Target, a YxiG family protein from Cytobacillus: MSSDLNRINTLFAEKAEYWDLDDLQIDYLNETISLKLLSCHKQQIKKTYIFIKEVMSFFVYQEAIEGTIRLNDRRFTEANLLSEISYHNNGFGHIKIENLESDLKEIEKLHAKTNFYFQVNNKDNFFIEANSVQINDELFVNLLAESGTLKYID

Starting minibinder: MKKFYLYSLFKKKSINKKSKKRYFIIVFASAFDGDEAEGFLIIYSNDGDRYTGEAKVSLDGPNVTIKLDPDKMRFSRRR

All structures and binding outcomes here are computed predictions, with no experiments behind them.

## Round 1: S8P

Can the S8P variant out-bind the starting design, our first template?

Result: No, it is predicted to fall short. S8, in the binder's first strand, rests against target F58, whereas the proline variant cannot be placed on the target with confidence. Proline lacks a backbone NH and fits poorly in strands, so it probably disrupts pairing with the target.

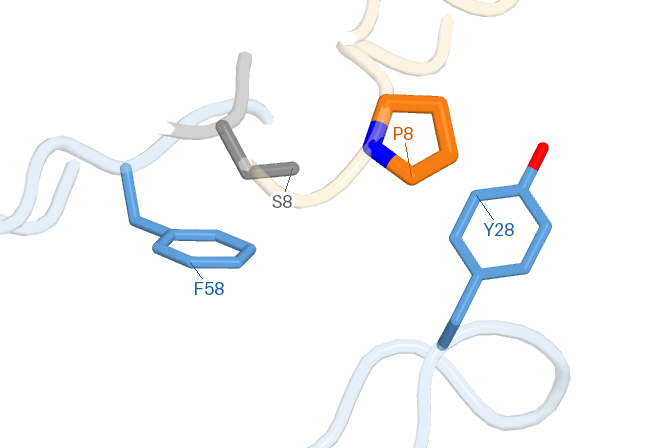
S8P laid onto the earlier pose near target Y28 and F58, with the old side chain gray, the new one orange and target residues blue. Only one of the repeated predictions is pictured each time, with dashes for its possible hydrogen bonds; the text goes by what most predictions agree on, which may be fewer bonds.

## Round 2: S8Q and K11L

In the model, do S8Q and K11L tighten or loosen the complex?

Result: They tighten the modelled complex and enter the template. Both first-strand residues end up with only light contacts: position 8 moves from target F58 to F59 and V60, and position 11 gives up target L110 and a backbone hydrogen bond to M56. However, the pose shifts, and binder Y5 and F10 form backbone bonds with target Q62 and F58. This new strand pairing may explain the gain, which cannot be assigned to either mutation alone.

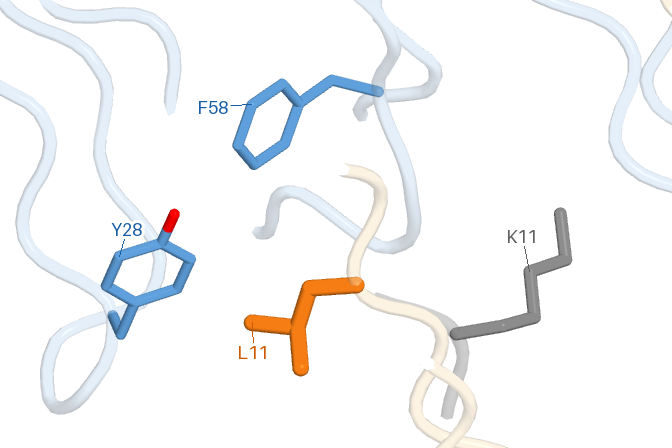
K11L near target Y28 and F58, with the old binder laid onto the new pose.

## Round 3: L9I

Does the L9I variant bind more tightly than the template?

Result: No, about as tightly, by prediction. In the first strand, L9 grazes target F58 and F59, while isoleucine settles against F59 and I95. Either aliphatic side chain seems to suit this hydrophobic patch, and L9 stays.

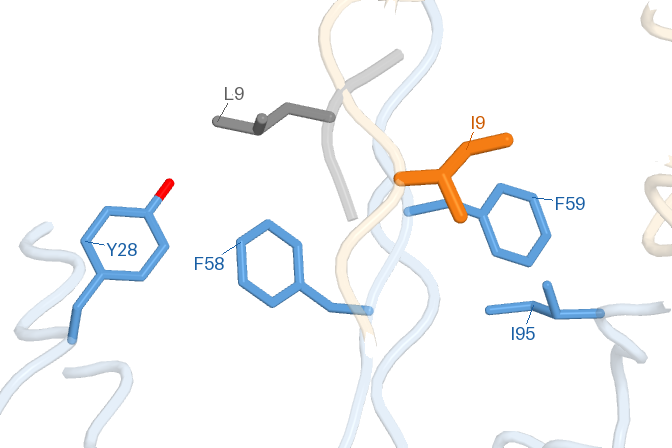
L9I with target Y28, F58, F59 and I95.

## Round 4: Y5F and N16I

Can Y5F with N16I out-bind the template?

Result: No, the pair is predicted to fall short. In the first strand, F5 keeps tyrosine's contact with target A64 but loses its backbone bond to Q62. Loop residue 16 trades a light touch on target Y152 for contact with E106, an unnatural partner for a nonpolar isoleucine. Either change could be responsible.

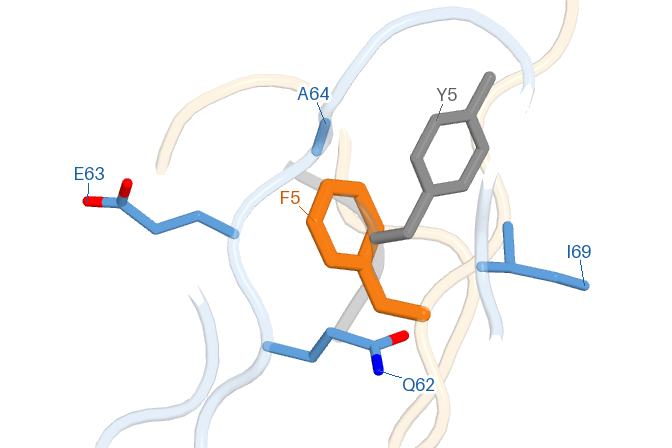
Y5F with target Q62, E63, A64 and I69.

## Round 5: F4L and L11F

Do F4L and L11F tighten or loosen the modelled complex?

Result: They loosen it in the model. F4, in the loop before the first strand, lies against target Y61 and E63, while leucine only brushes E63. F11 gains packing on target S57, I95 and I97, but binder K3 and Y5 lose backbone bonds to target A64 and Q62. The loss of N-terminal contacts may outweigh the new packing.

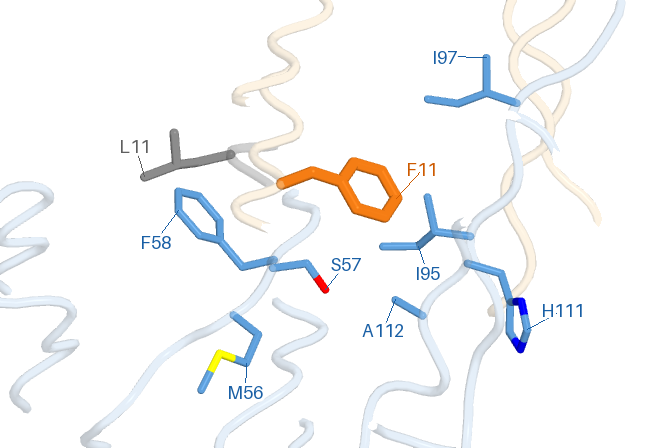
L11F with target M56, S57, F58, I95, I97, H111 and A112.

## Round 6: Y7L

Does the Y7L variant bind more tightly than the template?

Result: Yes, it is predicted to bind far more tightly, and it becomes the template. First-strand Y7 makes only glancing contact with target V60 and Y61, whereas leucine sits against Y61. Binder Y5 also reaches target Y61 and E63, and the backbone bond to target A64 passes from binder K3 to F4. The smaller hydrophobic side chain probably lets the strand seat more closely.

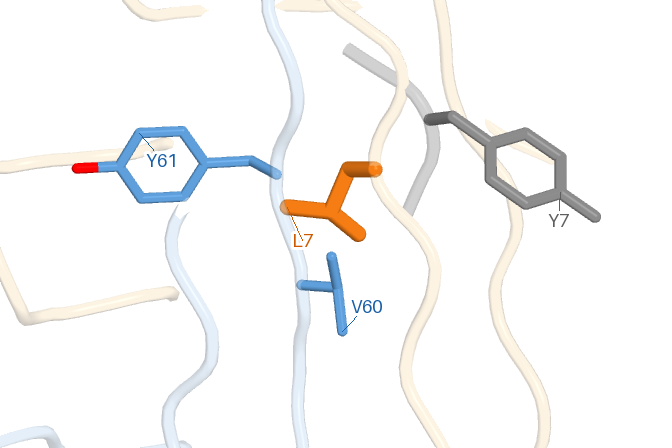
Y7L with target V60 and Y61.

## Round 7: Y51K and L68H

Can Y51K with L68H out-bind the template?

Result: No, its predicted binding is weaker. In the fourth strand, K51 retains contact with target L104 and adds a salt bridge to D103. In the fifth, H68 keeps the backbone bond to target E98, adds a hydrogen bond to N99 and touches L100. These contacts do not explain the decline, though both mutations make hydrophobic positions more polar.

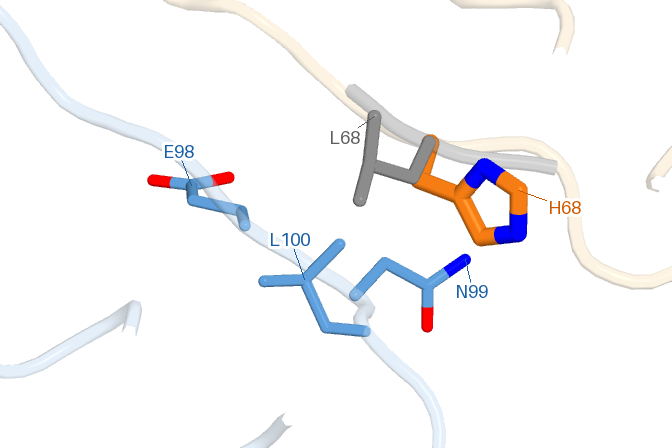
L68H with target E98, N99 and L100.

## Round 8: P62E and P70N

In the model, do P62E and P70N tighten or loosen the complex?

Result: They loosen the modelled complex greatly. P62, in the loop before the fifth strand, nestles against target F92 and F127 and makes a backbone bond with H94. Glutamate loses that bond and puts a charge beside the aromatic rings, a likely cost. Loop residue 70 goes from grazing target N99 and E101 to hydrogen bonding with N99, but its separate effect is unknown.

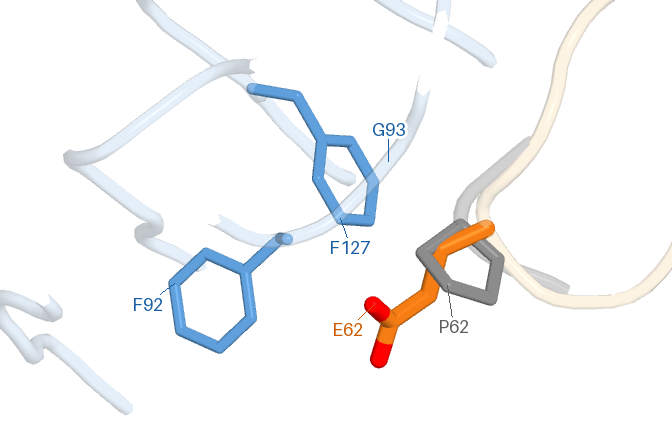
P62E with target F92, G93 and F127.

## Round 9: L6F and V64P

Does the variant with L6F and V64P bind more tightly than the template?

Result: No, far less tightly, according to the prediction. Fifth-strand V64 lies on target F59 and I95 and pairs its backbone with H94 and K96. Proline, lacking an NH, loses the H94 bond, along with the I95 contact. In the first strand, F6 loses leucine's backbone bond to target Q62 and its contact with L71. Both binding strands are disturbed, so either mutation may contribute.

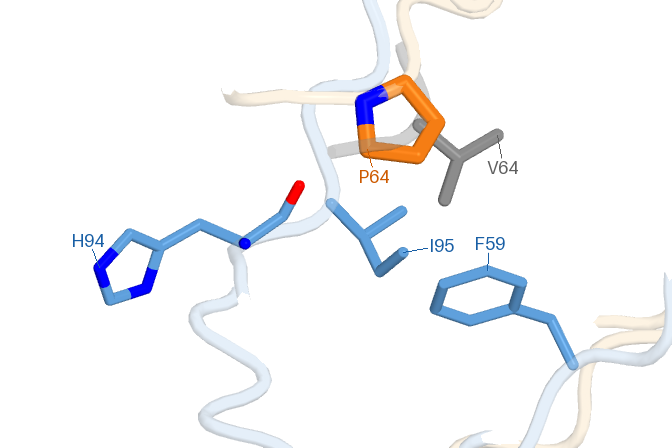
V64P with target F59, H94 and I95.

## Round 10: F4Y and L6W

Can F4Y with L6W out-bind the template?

Result: Yes, it is predicted to, and both mutations are carried forward. W6 keeps the backbone bond to target Q62, adds another hydrogen bond to it, and spreads over V60, Y61 and Q62 in place of L71. Y4 leans on target Y61, while the backbone bond to A64 returns to binder K3. Tryptophan's broad ring and polar NH plausibly suit this partly polar surface, though the pair shares the credit.

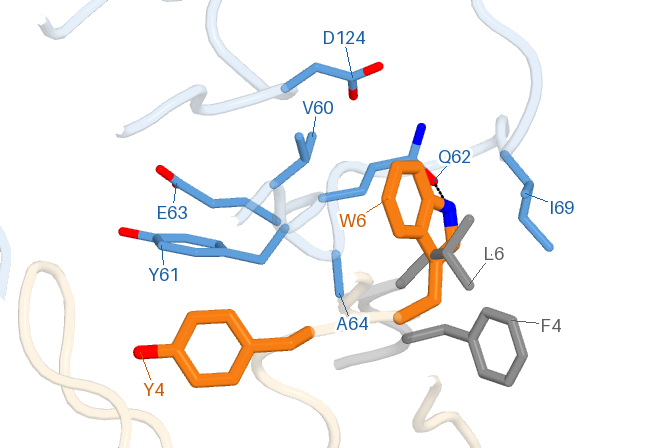
L6W and F4Y with target V60, Y61, Q62, E63, A64, I69 and D124.

## Round 11: Y5H and R22Q

Do Y5H and R22Q tighten or loosen the modelled complex?

Result: Neither; predicted binding is about the same, and the template stays. Histidine preserves Y5's backbone bond to target Q62 and its packing on Q62, A64 and I69, so a smaller ring seems adequate. Loop residue 22 lets go of target I153 with no evident net cost.

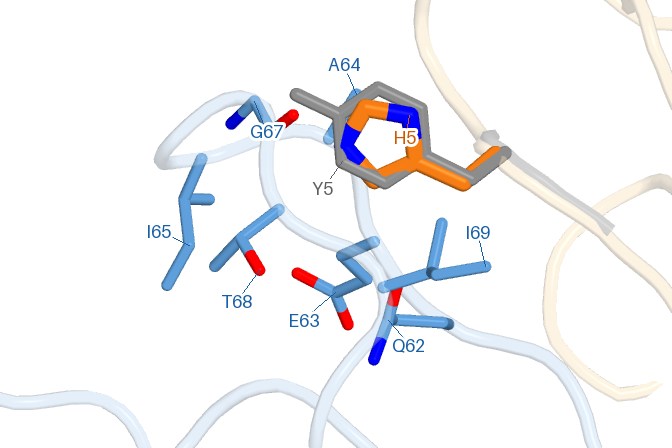
Y5H with target Q62, E63, A64, I65, G67, T68 and I69.

## Round 12: L59R and V64I

Does the variant with L59R and V64I bind more tightly than the template?

Result: No, it is predicted to bind far less tightly. Fourth-strand R59 stays on target Y61 and adds a salt bridge to E63, while I64 keeps valine's contacts and also reaches Y61. Yet binder Y4 leaves target Y61, and binder K3 and Y5 lose their backbone bonds to the target. The larger side chains may crowd out the binder's N-terminus.

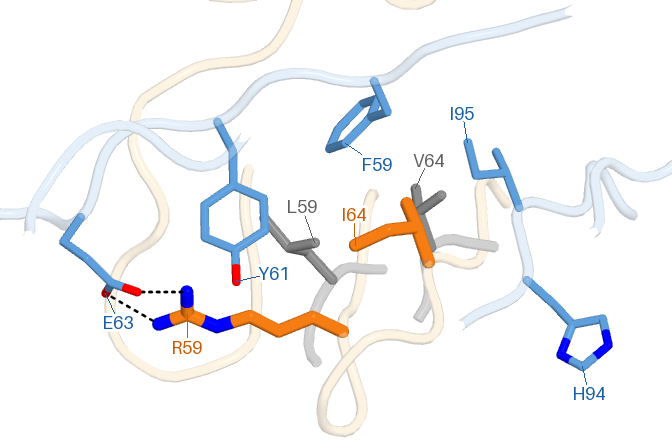
V64I and L59R with target F59, Y61, E63, H94 and I95.

## Round 13: S14V

Can the S14V variant out-bind the template?

Result: No, it ties in the prediction and is not kept. In the loop after the first strand, both serine and valine touch target Y152, and valine adds a backbone bond to I153. Binder N63 loses its hydrogen bond to target H94, which may offset that gain.

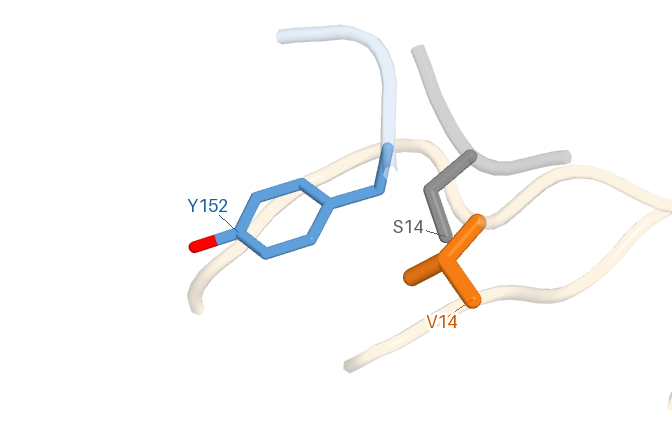
S14V with target Y152.

## Round 14: Y4F and Q8F

In the model, do Y4F and Q8F tighten or loosen the complex?

Result: Neither; the modelled complex is about as tight, and the template stays. F4 remains on target Y61 and adds E63, suggesting that the hydroxyl is dispensable. F8 keeps glutamine's backbone bond to target V60 and gains contact with F58, while binder W6 loses contact with Y61. The extra aromatic packing brings no net benefit.

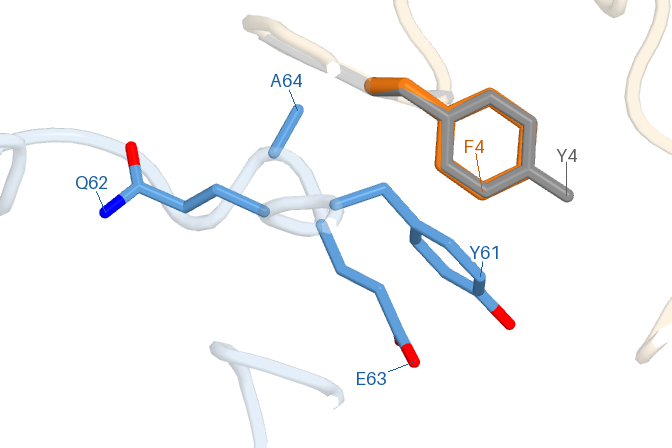
Y4F with target Y61, Q62, E63 and A64.

## Round 15: K17P

Does the K17P variant bind more tightly than the template?

Result: No, its predicted binding is much the same, so K17 stays. Lysine and proline both rest on target Y152. This loop position makes no backbone bond to the target, which may be why it tolerates proline.

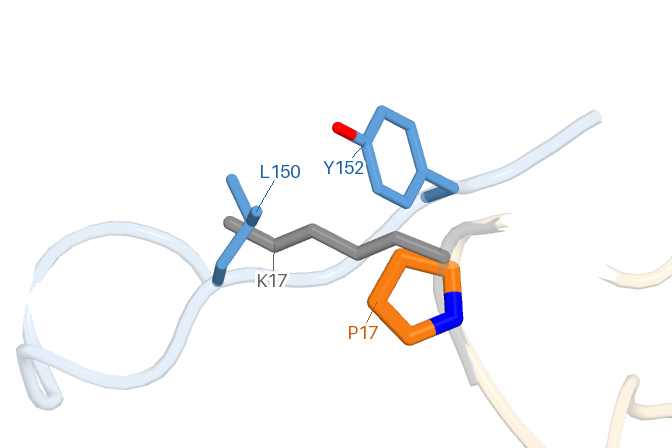
K17P with target L150 and Y152.

## Round 16: S14L and P62D

Can S14L with P62D out-bind the template?

Result: No, it is predicted to fall far short. Loop residue 14 moves from target Y152 to L110, and binder Y23 loses L110. D62 stays beside target F92 and F127 but loses the backbone bond to H94, as glutamate did. The repeat suggests that this aromatic patch prefers proline to an acid, although neither acid is tested alone.

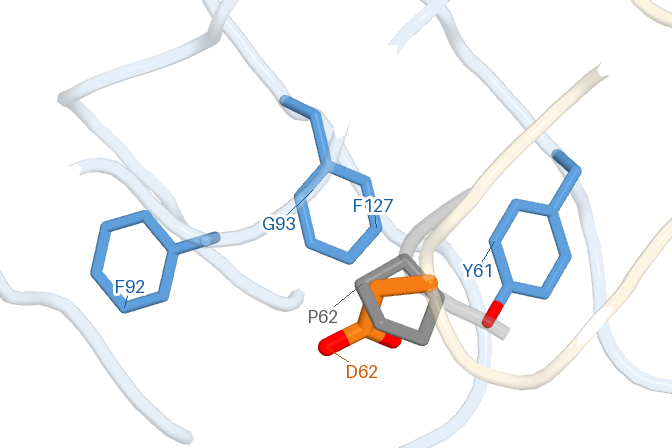
P62D with target Y61, F92, G93 and F127.

## Round 17: Y5A and Y23A

Do Y5A and Y23A tighten or loosen the modelled complex?

Result: They loosen it greatly in the model. A5 shifts to target Y61 and E63, giving up its backbone bond to Q62 and its packing on Q62, A64 and I69. Second-strand Y23 hydrogen bonds to target E106 and covers I107 and L110, whereas alanine makes no lasting contact. Losing either ring could account for the decline.

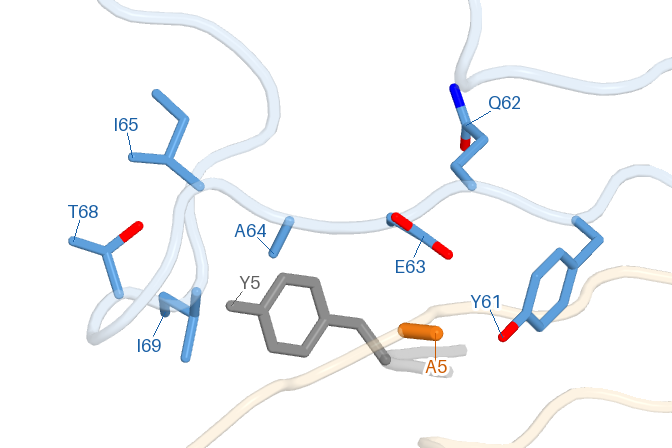
Y5A with target Y61, Q62, E63, A64, I65, T68 and I69.

## What this target wants

The best design comes from round 10 and carries F4Y, L6W, Y7L, S8Q and K11L. It has a confidently modelled interface and is predicted to bind far better than the start.

Final sequence: MKKYYWLQLFLKKSINKKSKKRYFIIVFASAFDGDEAEGFLIIYSNDGDRYTGEAKVSLDGPNVTIKLDPDKMRFSRRR

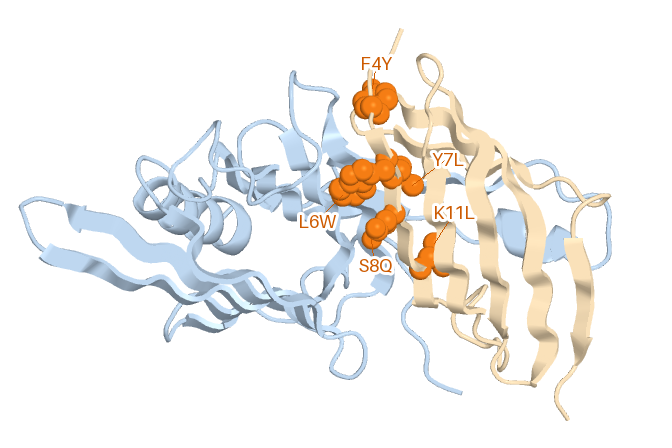
The final complex, with the target pale blue, the binder pale orange and the side chains that differ from the start as orange spheres.

The predictions favor a binder that pairs its backbone with two target strands: binder residues 3–12 along target M56–A64, and 62–68 along target H94–E98.

On the first strand and the loop before it, they favor rings at positions 4 and 5, tryptophan at 6 alongside target Q62, and leucine or isoleucine at 9 against target F59 and I95. Leucine at 7, against target Y61, gives the clearest predicted gain from a single mutation. Elsewhere, they support keeping binder L59 by target Y61, P62 on F92 and F127, V64 on F59 and I95, and Y23 on the helix bearing E106, though this evidence comes from paired mutations. Binder positions 8, 14, 17 and 22 allow some variation.

The predictions argue against proline within the pairing strands, acids at 62, trimming both 5 and 23 to alanine, and enlarging 59 and 64 together. Added salt bridges or hydrophobic contacts do not by themselves ensure tighter predicted binding, especially when backbone pairing is lost.